Interviewer: An arginine on a beta strand, with a nanobody's CDR3 loop running alongside, marks this site on the target, a GNAT-family acetyltransferase from the Terrabacteria group.

The target sequence is: MHTIAVSACLLGVPCRYDGGSKPNEEVIRFLERHECEVIRICPEVMGGLSIPHPANEIQVREGKRVVCDIEGNDNTDAFEKGARIACERACEKGCTHAILKAKSPSCGVGKIYDGTFSGTLIPGDGVAADLLRTQGIALATEETFKDLFGSDFELDQ

The starting nanobody is: EVQLLESGGGEVQPGGSLRLSCAASGFTVSDYYMSWYRQAPGKQREWVSTIFTDGSTDYAESVKGRFTISRDNAKNTLYLQMSSLRAEDTAVYYCARSSVGNYSETIKMKIVWGQGTLVTVKP

Modelled complex:
């Protein structure tokens, strides 16, 4: 059996910054097929951000990562707090894998927005994704999990 | 006690229609993501369609435009309206309750299955 952390919005929890969610049935079916134990995470809520809140993107200022919303407010401390809480929960429960919301400033894996609020993607990880990776947790998104995790889970059948 | 009881299967000609029903007891269908799956002889069980708690729906590509999932909350019943049936739709059809609903920070992902109803589309 696998214990896996999953961004809560992928399961239909309305915790996105805009207050909405769309359940990802391919993710849900994958988790059900393998009878996973799932730990839901929403790092932005865990860090104290309200729902809704303005969109945030990661920026680099003087070599330091910051997370700022479209209105110019610095929310770095909330994002870092939420990442620590989410990561601690995932580690406490023995998560080996995580399926995270693509492109999110918290949960993005491999690609994130560039901080200009223009829809431009650059290489990088979200704040929570980065921390989960340092703990040896295998990461995918709803766009990549079948390719990255398919063979890892085949033995559960 | 949770139960799912499918009905409405049978034999049909190509191009025909059938409506499957799934009577649920022991829980409220609108509180859970509800699905239909099917299993053709010698093949793995495959997902067909899901209706979510907010009433939105999704379909496997092979059935889009031909199948419609719905529910009647007053009767606690899930439906699958099938039209334009083809030989490759021949299968045992299963009603399923997803483990995912409006709850739980920790979820054991175990689906609840009905017993199935056979649909045969004649060659």
């Amino acid at each position: 059996m696998h214990t896996i952390a999953v961004s809560a919005c992928l399961l239909g929890v309305p915790c996105r910054y805009d207050g909405g969610s769309k359940p990802n049935e391919e993710v849900i079916r994958f988790l059900e097929r393998h009878e996973c134990e799932v730990i839901r995470i929403c790092p932005e809520v865990m860090g104290g951000l309200s729902i809704p809140h303005p969109a945030n993107e990661i920026q680099v200022r003087e070599g330091k990562r910051v997370v700022c919303d479209i209105e110019g407010n610095d929310n770095t401390d909330a994002f870092e707090k939420g990442a620590r809480i989410a990561c601690e929960r995932a580690c406490e429960k023995g998560c080996t894998h995580a399926i995270l919301k693509a492109k999110s400033p918290s949960c993005g894996v491999g690609k994130i927005y560039d901080g200009t609020f223009s829809g431009t993607l650059i290489p990088g990880d979200g704040v929570a994704a980065d921390l989960l990776r340092t703990q040896g947790i295998a990461l995918a998104t709803e766009e990549t999990f079948k390719d990255l995790f398919g063979s890892d889970f085949e033995l559960d059948q | 006690e949770v139960q799912l009881l499918e009905s409405g299967g049978g034999e049909v000609q190509p191009g025909g229609s059938l409506r499957l029903s799934c009577a649920a007891s022991g829980f409220t269908v609108s509180d859970y993501y509800m699905s239909w799956y099917r299993q053709a002889p010698g093949k793995q069980r495959e997902w067909v369609s899901t209706i979510f708690t907010d009433g939105s729906t999704d379909y496997a590509e092979s059935v889009k435009g031909r199948f419609t999932i719905s529910r009647d909350n007053a009767k606690n019943t899930l439906y699958l309206q099938m039209s334009s049936l083809r030989a490759e739709d021949t299968a045992v059809y299963y009603c399923a309750r997803s483990s995912v609903g409006n709850y739980s920070e920790t979820i054991k992902m175990k689906i609840v299955w009905g017993q199935g109803t056979l649909v045969t589309v004649k060659p």

How should we read the mutants?

Designer: Every structure, and every gain, loss or tie, is a computational estimate rather than a measurement. Each mutant is compared with the incumbent, the best design so far. Numbering is sequential along each chain, with no antibody scheme.

Interviewer: In CDR3, Met109 rests against the target's Leu31, Glu32, Cys36 and Val38, and pairs backbones with Cys36. Is M109L bad news for binding?

Designer: Yes, it is predicted to be very bad news. No reliable pose emerges, so I can only infer that branched leucine fits poorly where flexible methionine settles in.

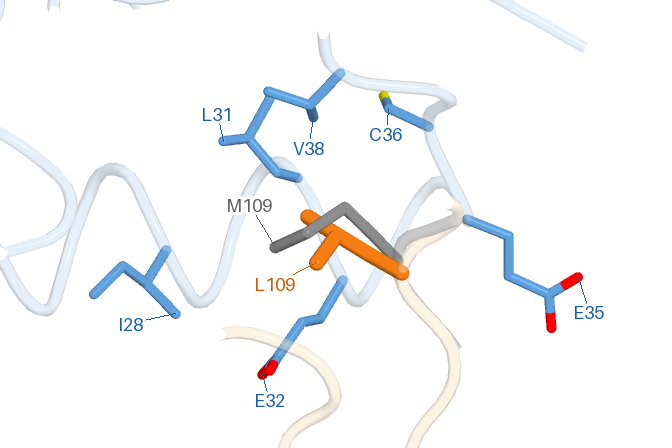
M109L, with the old side chain gray, the new one orange, and target residues including Leu31, Glu32, Cys36 and Val38 blue. The close-ups each come from a single predicted structure, whose polar contacts are dashed; the discussion ignores those that don't recur across predictions.

Interviewer: The binder's Glu105 pairs backbones with target Arg40, and lies against target Arg89 in a salt bridge. Explain what E105K does.

Designer: It impairs predicted binding. The pose is uncertain, but lysine probably replaces attraction with repulsion beside those arginines.

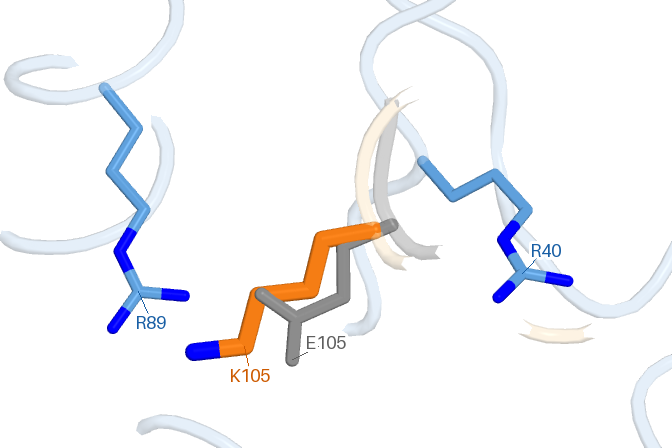
E105K beside target Arg40 and Arg89.

Interviewer: Ile111 in CDR3 only grazes target Glu32. Is I111L predicted to improve on the incumbent?

Designer: Yes, greatly, and it becomes the incumbent. Leu111 settles against Glu32, although the binder's Ser99 loses its backbone hydrogen bond to that residue. Moving the branch outward may help the side chain meet the glutamate's nonpolar stem.

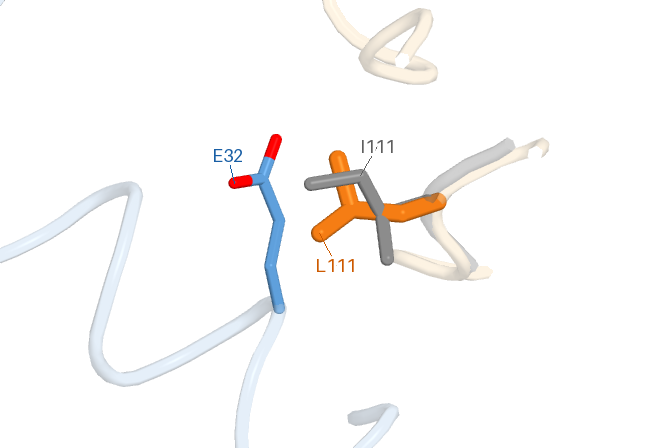
I111L beside target Glu32.

Interviewer: Phe52 in CDR2 leans on target Pro23. Does F52Y enhance binding?

Designer: Yes, it enhances predicted binding and is carried forward. Tyr52 also leans on Pro23, so the contacts don't explain the gain.

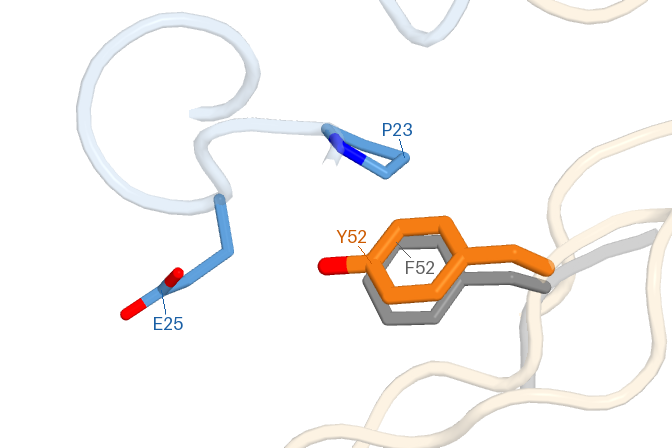
F52Y with target Pro23 and Glu25.

Interviewer: Val100 in CDR3 touches target Leu11. Is V100L bad news?

Designer: No, the prediction is good news, and the mutation stays. Leu100 touches both Leu11 and the target's Ile28, so its extra length probably bridges that hydrophobic patch.

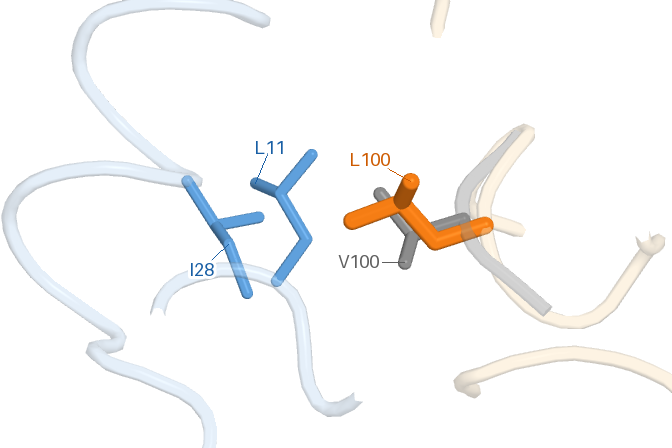
V100L with target Leu11 and Ile28.

Interviewer: Lys110 in CDR3 lies against target Glu35. What does K110R do to binding?

Designer: It leaves computed binding about unchanged, so lysine remains. Arginine forms a salt bridge with Glu35, but the cost of shedding water may offset the attraction.

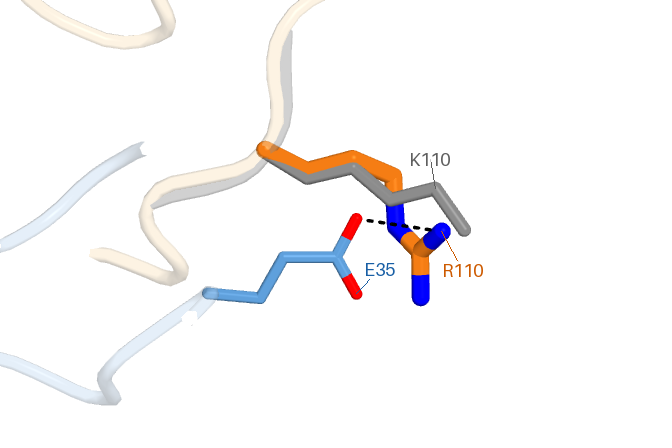
K110R beside target Glu35.

Interviewer: The binder's Lys108 just brushes target Cys36 and Glu37. Is K108M expected to be an improvement?

Designer: No, it is roughly equal and isn't kept. Methionine contacts the target's Met1 and Glu37, while the binder's Glu105 gains packing against target Arg89. These additions may be too peripheral to matter.

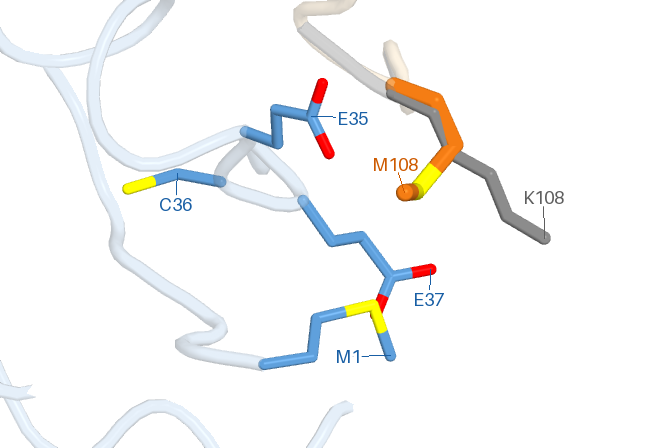
K108M with target Met1, Glu35, Cys36 and Glu37.

Interviewer: Ile107 in CDR3 shares a backbone hydrogen bond with target Val38. Does I107L enhance binding?

Designer: No, modelled binding is essentially unaltered, and isoleucine stays. Leucine keeps that bond and adds contact with target Arg40, suggesting that a similar hydrophobic residue serves equally well.

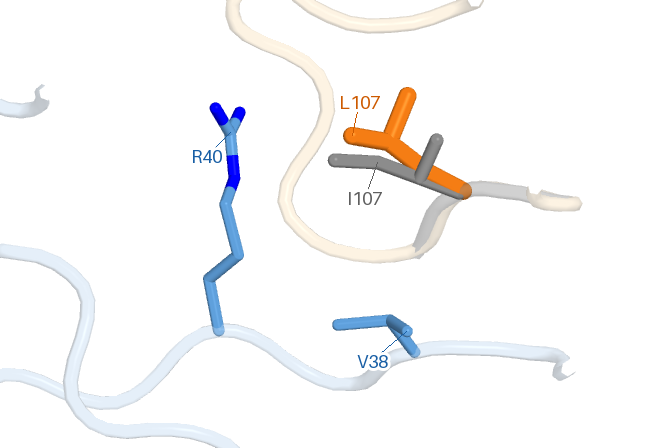
I107L with target Val38 and Arg40.

Interviewer: Back to the binder's Glu105, with its backbone bond to target Arg40 and salt bridge to Arg89. Is E105D bad news?

Designer: It is predicted to be neither good nor bad, so glutamate remains. Aspartate preserves both interactions and adds a salt bridge with Arg40. Taken with the lysine mutant, this suggests that charge matters more here than length.

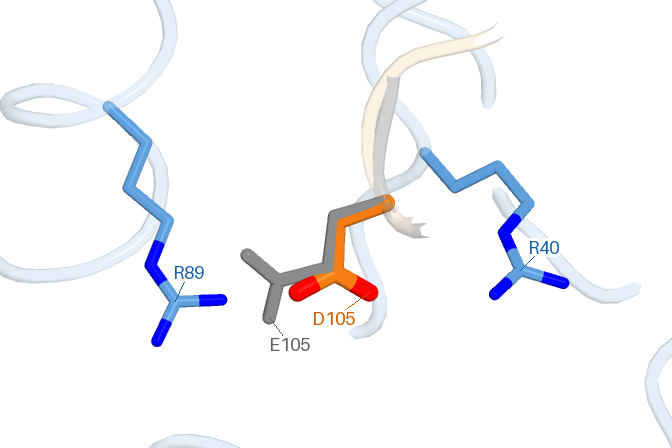
E105D beside target Arg40 and Arg89.

Interviewer: The binder's Leu100 spans target Leu11 and Ile28. Explain what L100Y does.

Designer: It impairs predicted binding. Tyrosine keeps Leu11, and both touches and hydrogen-bonds to target Arg40, but gives up Ile28. Elsewhere, the binder's Lys108 gains contact with target Glu35, and its Met109 stops packing against target Cys36. The ring may be too bulky for this patch.

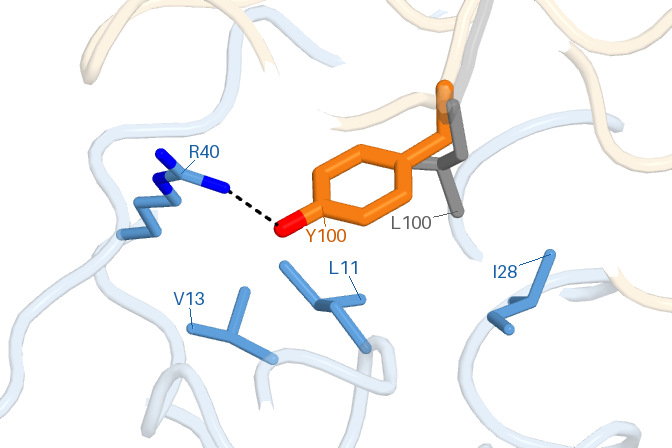
L100Y among target Leu11, Val13, Ile28 and Arg40.

Interviewer: The binder's Ile107 pairs backbones with target Val38. Is the smaller I107V predicted to improve on the incumbent?

Designer: No, they are roughly equal, and the incumbent stands. Valine retains the bond and also nestles against Val38. It probably suits this strand-like stretch much as isoleucine does.

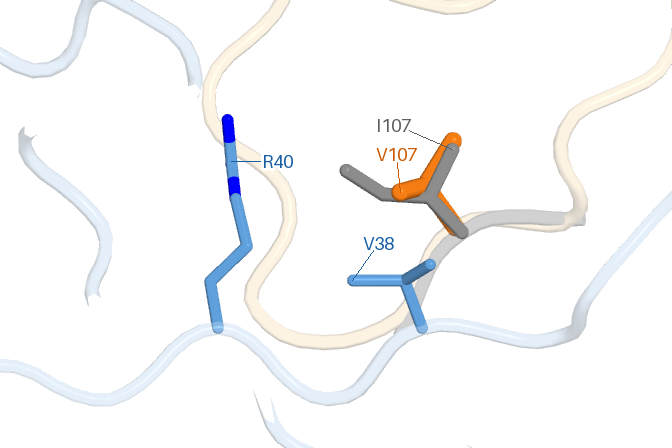
I107V with target Val38 and Arg40.

Interviewer: I107E puts a charge at that same position, opposite target Val38. Does it enhance binding?

Designer: No, it sharply reduces predicted binding. The backbone bond survives, while Asp58 in CDR2 loses its salt bridge with target Lys22. Local contacts don't explain the drop, though a charge may be costly where nonpolar side chains are comfortable.

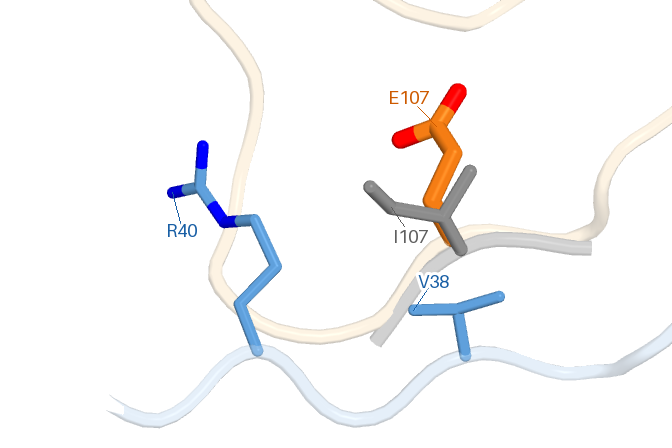
I107E with target Val38 and Arg40.

Interviewer: M109G removes the binder side chain lying among target Leu31, Glu32, Cys36 and Val38. Is that bad news?

Designer: Yes, it's bad news for predicted binding. Glycine keeps only the backbone bond to Cys36. Elsewhere, the binder's Tyr37 and Thr50 gain hydrogen bonds to target Glu32 and Arg29 respectively, and its Leu100 reaches target Leu31. These apparently cannot replace methionine's packing.

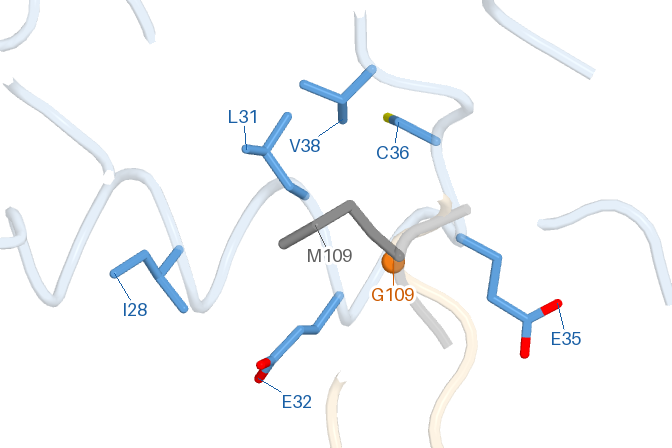
M109G among target residues including Leu31, Glu32, Cys36 and Val38.

Interviewer: Consider the binder's Leu100 again, on target Leu11 and Ile28. What does L100F do?

Designer: It weakens computed binding. Phenylalanine touches the same residues, so contacts alone give no explanation. Since tyrosine also loses, a rigid aromatic ring may be an awkward shape here.

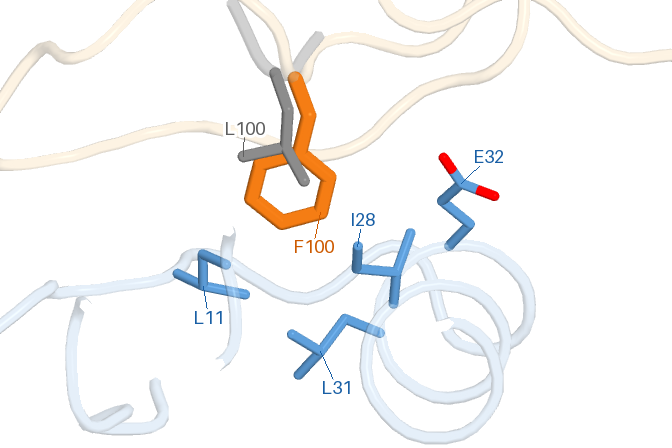
L100F among target Leu11, Ile28, Leu31 and Glu32.

Interviewer: Ser104 in CDR3 hydrogen-bonds through its backbone to target Arg40. Is S104R predicted to be an improvement?

Designer: No, it is about level, so serine stays. Arginine makes the same bond, which probably depends little on the side chain.

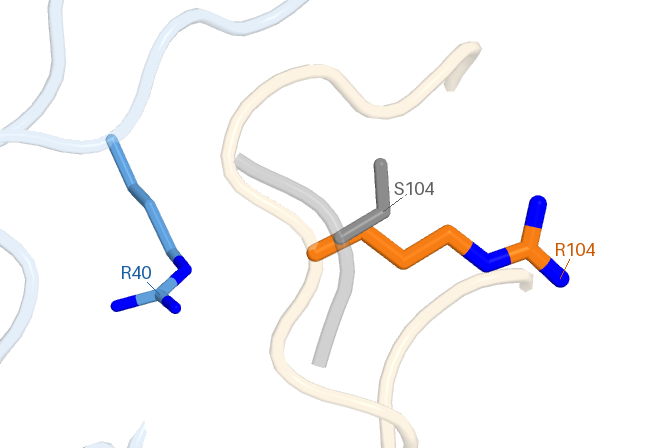
S104R beside target Arg40.

Interviewer: Which design is best overall?

Designer: The one carrying I111L, F52Y and V100L, which is predicted to bind far better than the start and has a confidently modelled interface.

Its sequence is: EVQLLESGGGEVQPGGSLRLSCAASGFTVSDYYMSWYRQAPGKQREWVSTIYTDGSTDYAESVKGRFTISRDNAKNTLYLQMSSLRAEDTAVYYCARSSLGNYSETIKMKLVWGQGTLVTVKP

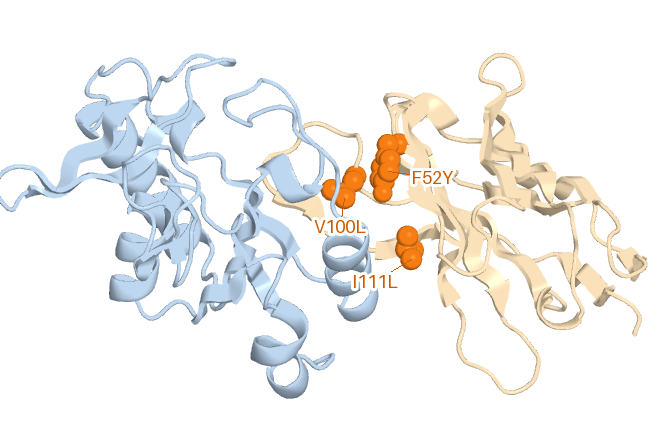
The whole final complex, with the target pale blue, the binder pale orange, and side chains that differ from the start as orange spheres.

Interviewer: What does this target want from a binder?

Designer: The predictions favor a CDR3 that lies along the target's strand, with binder positions 105, 107 and 109 pairing backbones with target Arg40, Val38 and Cys36. The binder's Tyr33, Trp47, Asp58 and Ser98 supply surrounding contacts, though no mutant tests them.

For the binder's side chains, they favor methionine at 109, leucine at 100 and 111, tyrosine at 52, an acidic residue at 105 facing target Arg89, and an aliphatic one at 107. The mutations at 104, 108 and 110 make little difference, even where they add contacts.

They disfavor leucine or glycine at 109, aromatic rings at 100, lysine at 105 and glutamate at 107.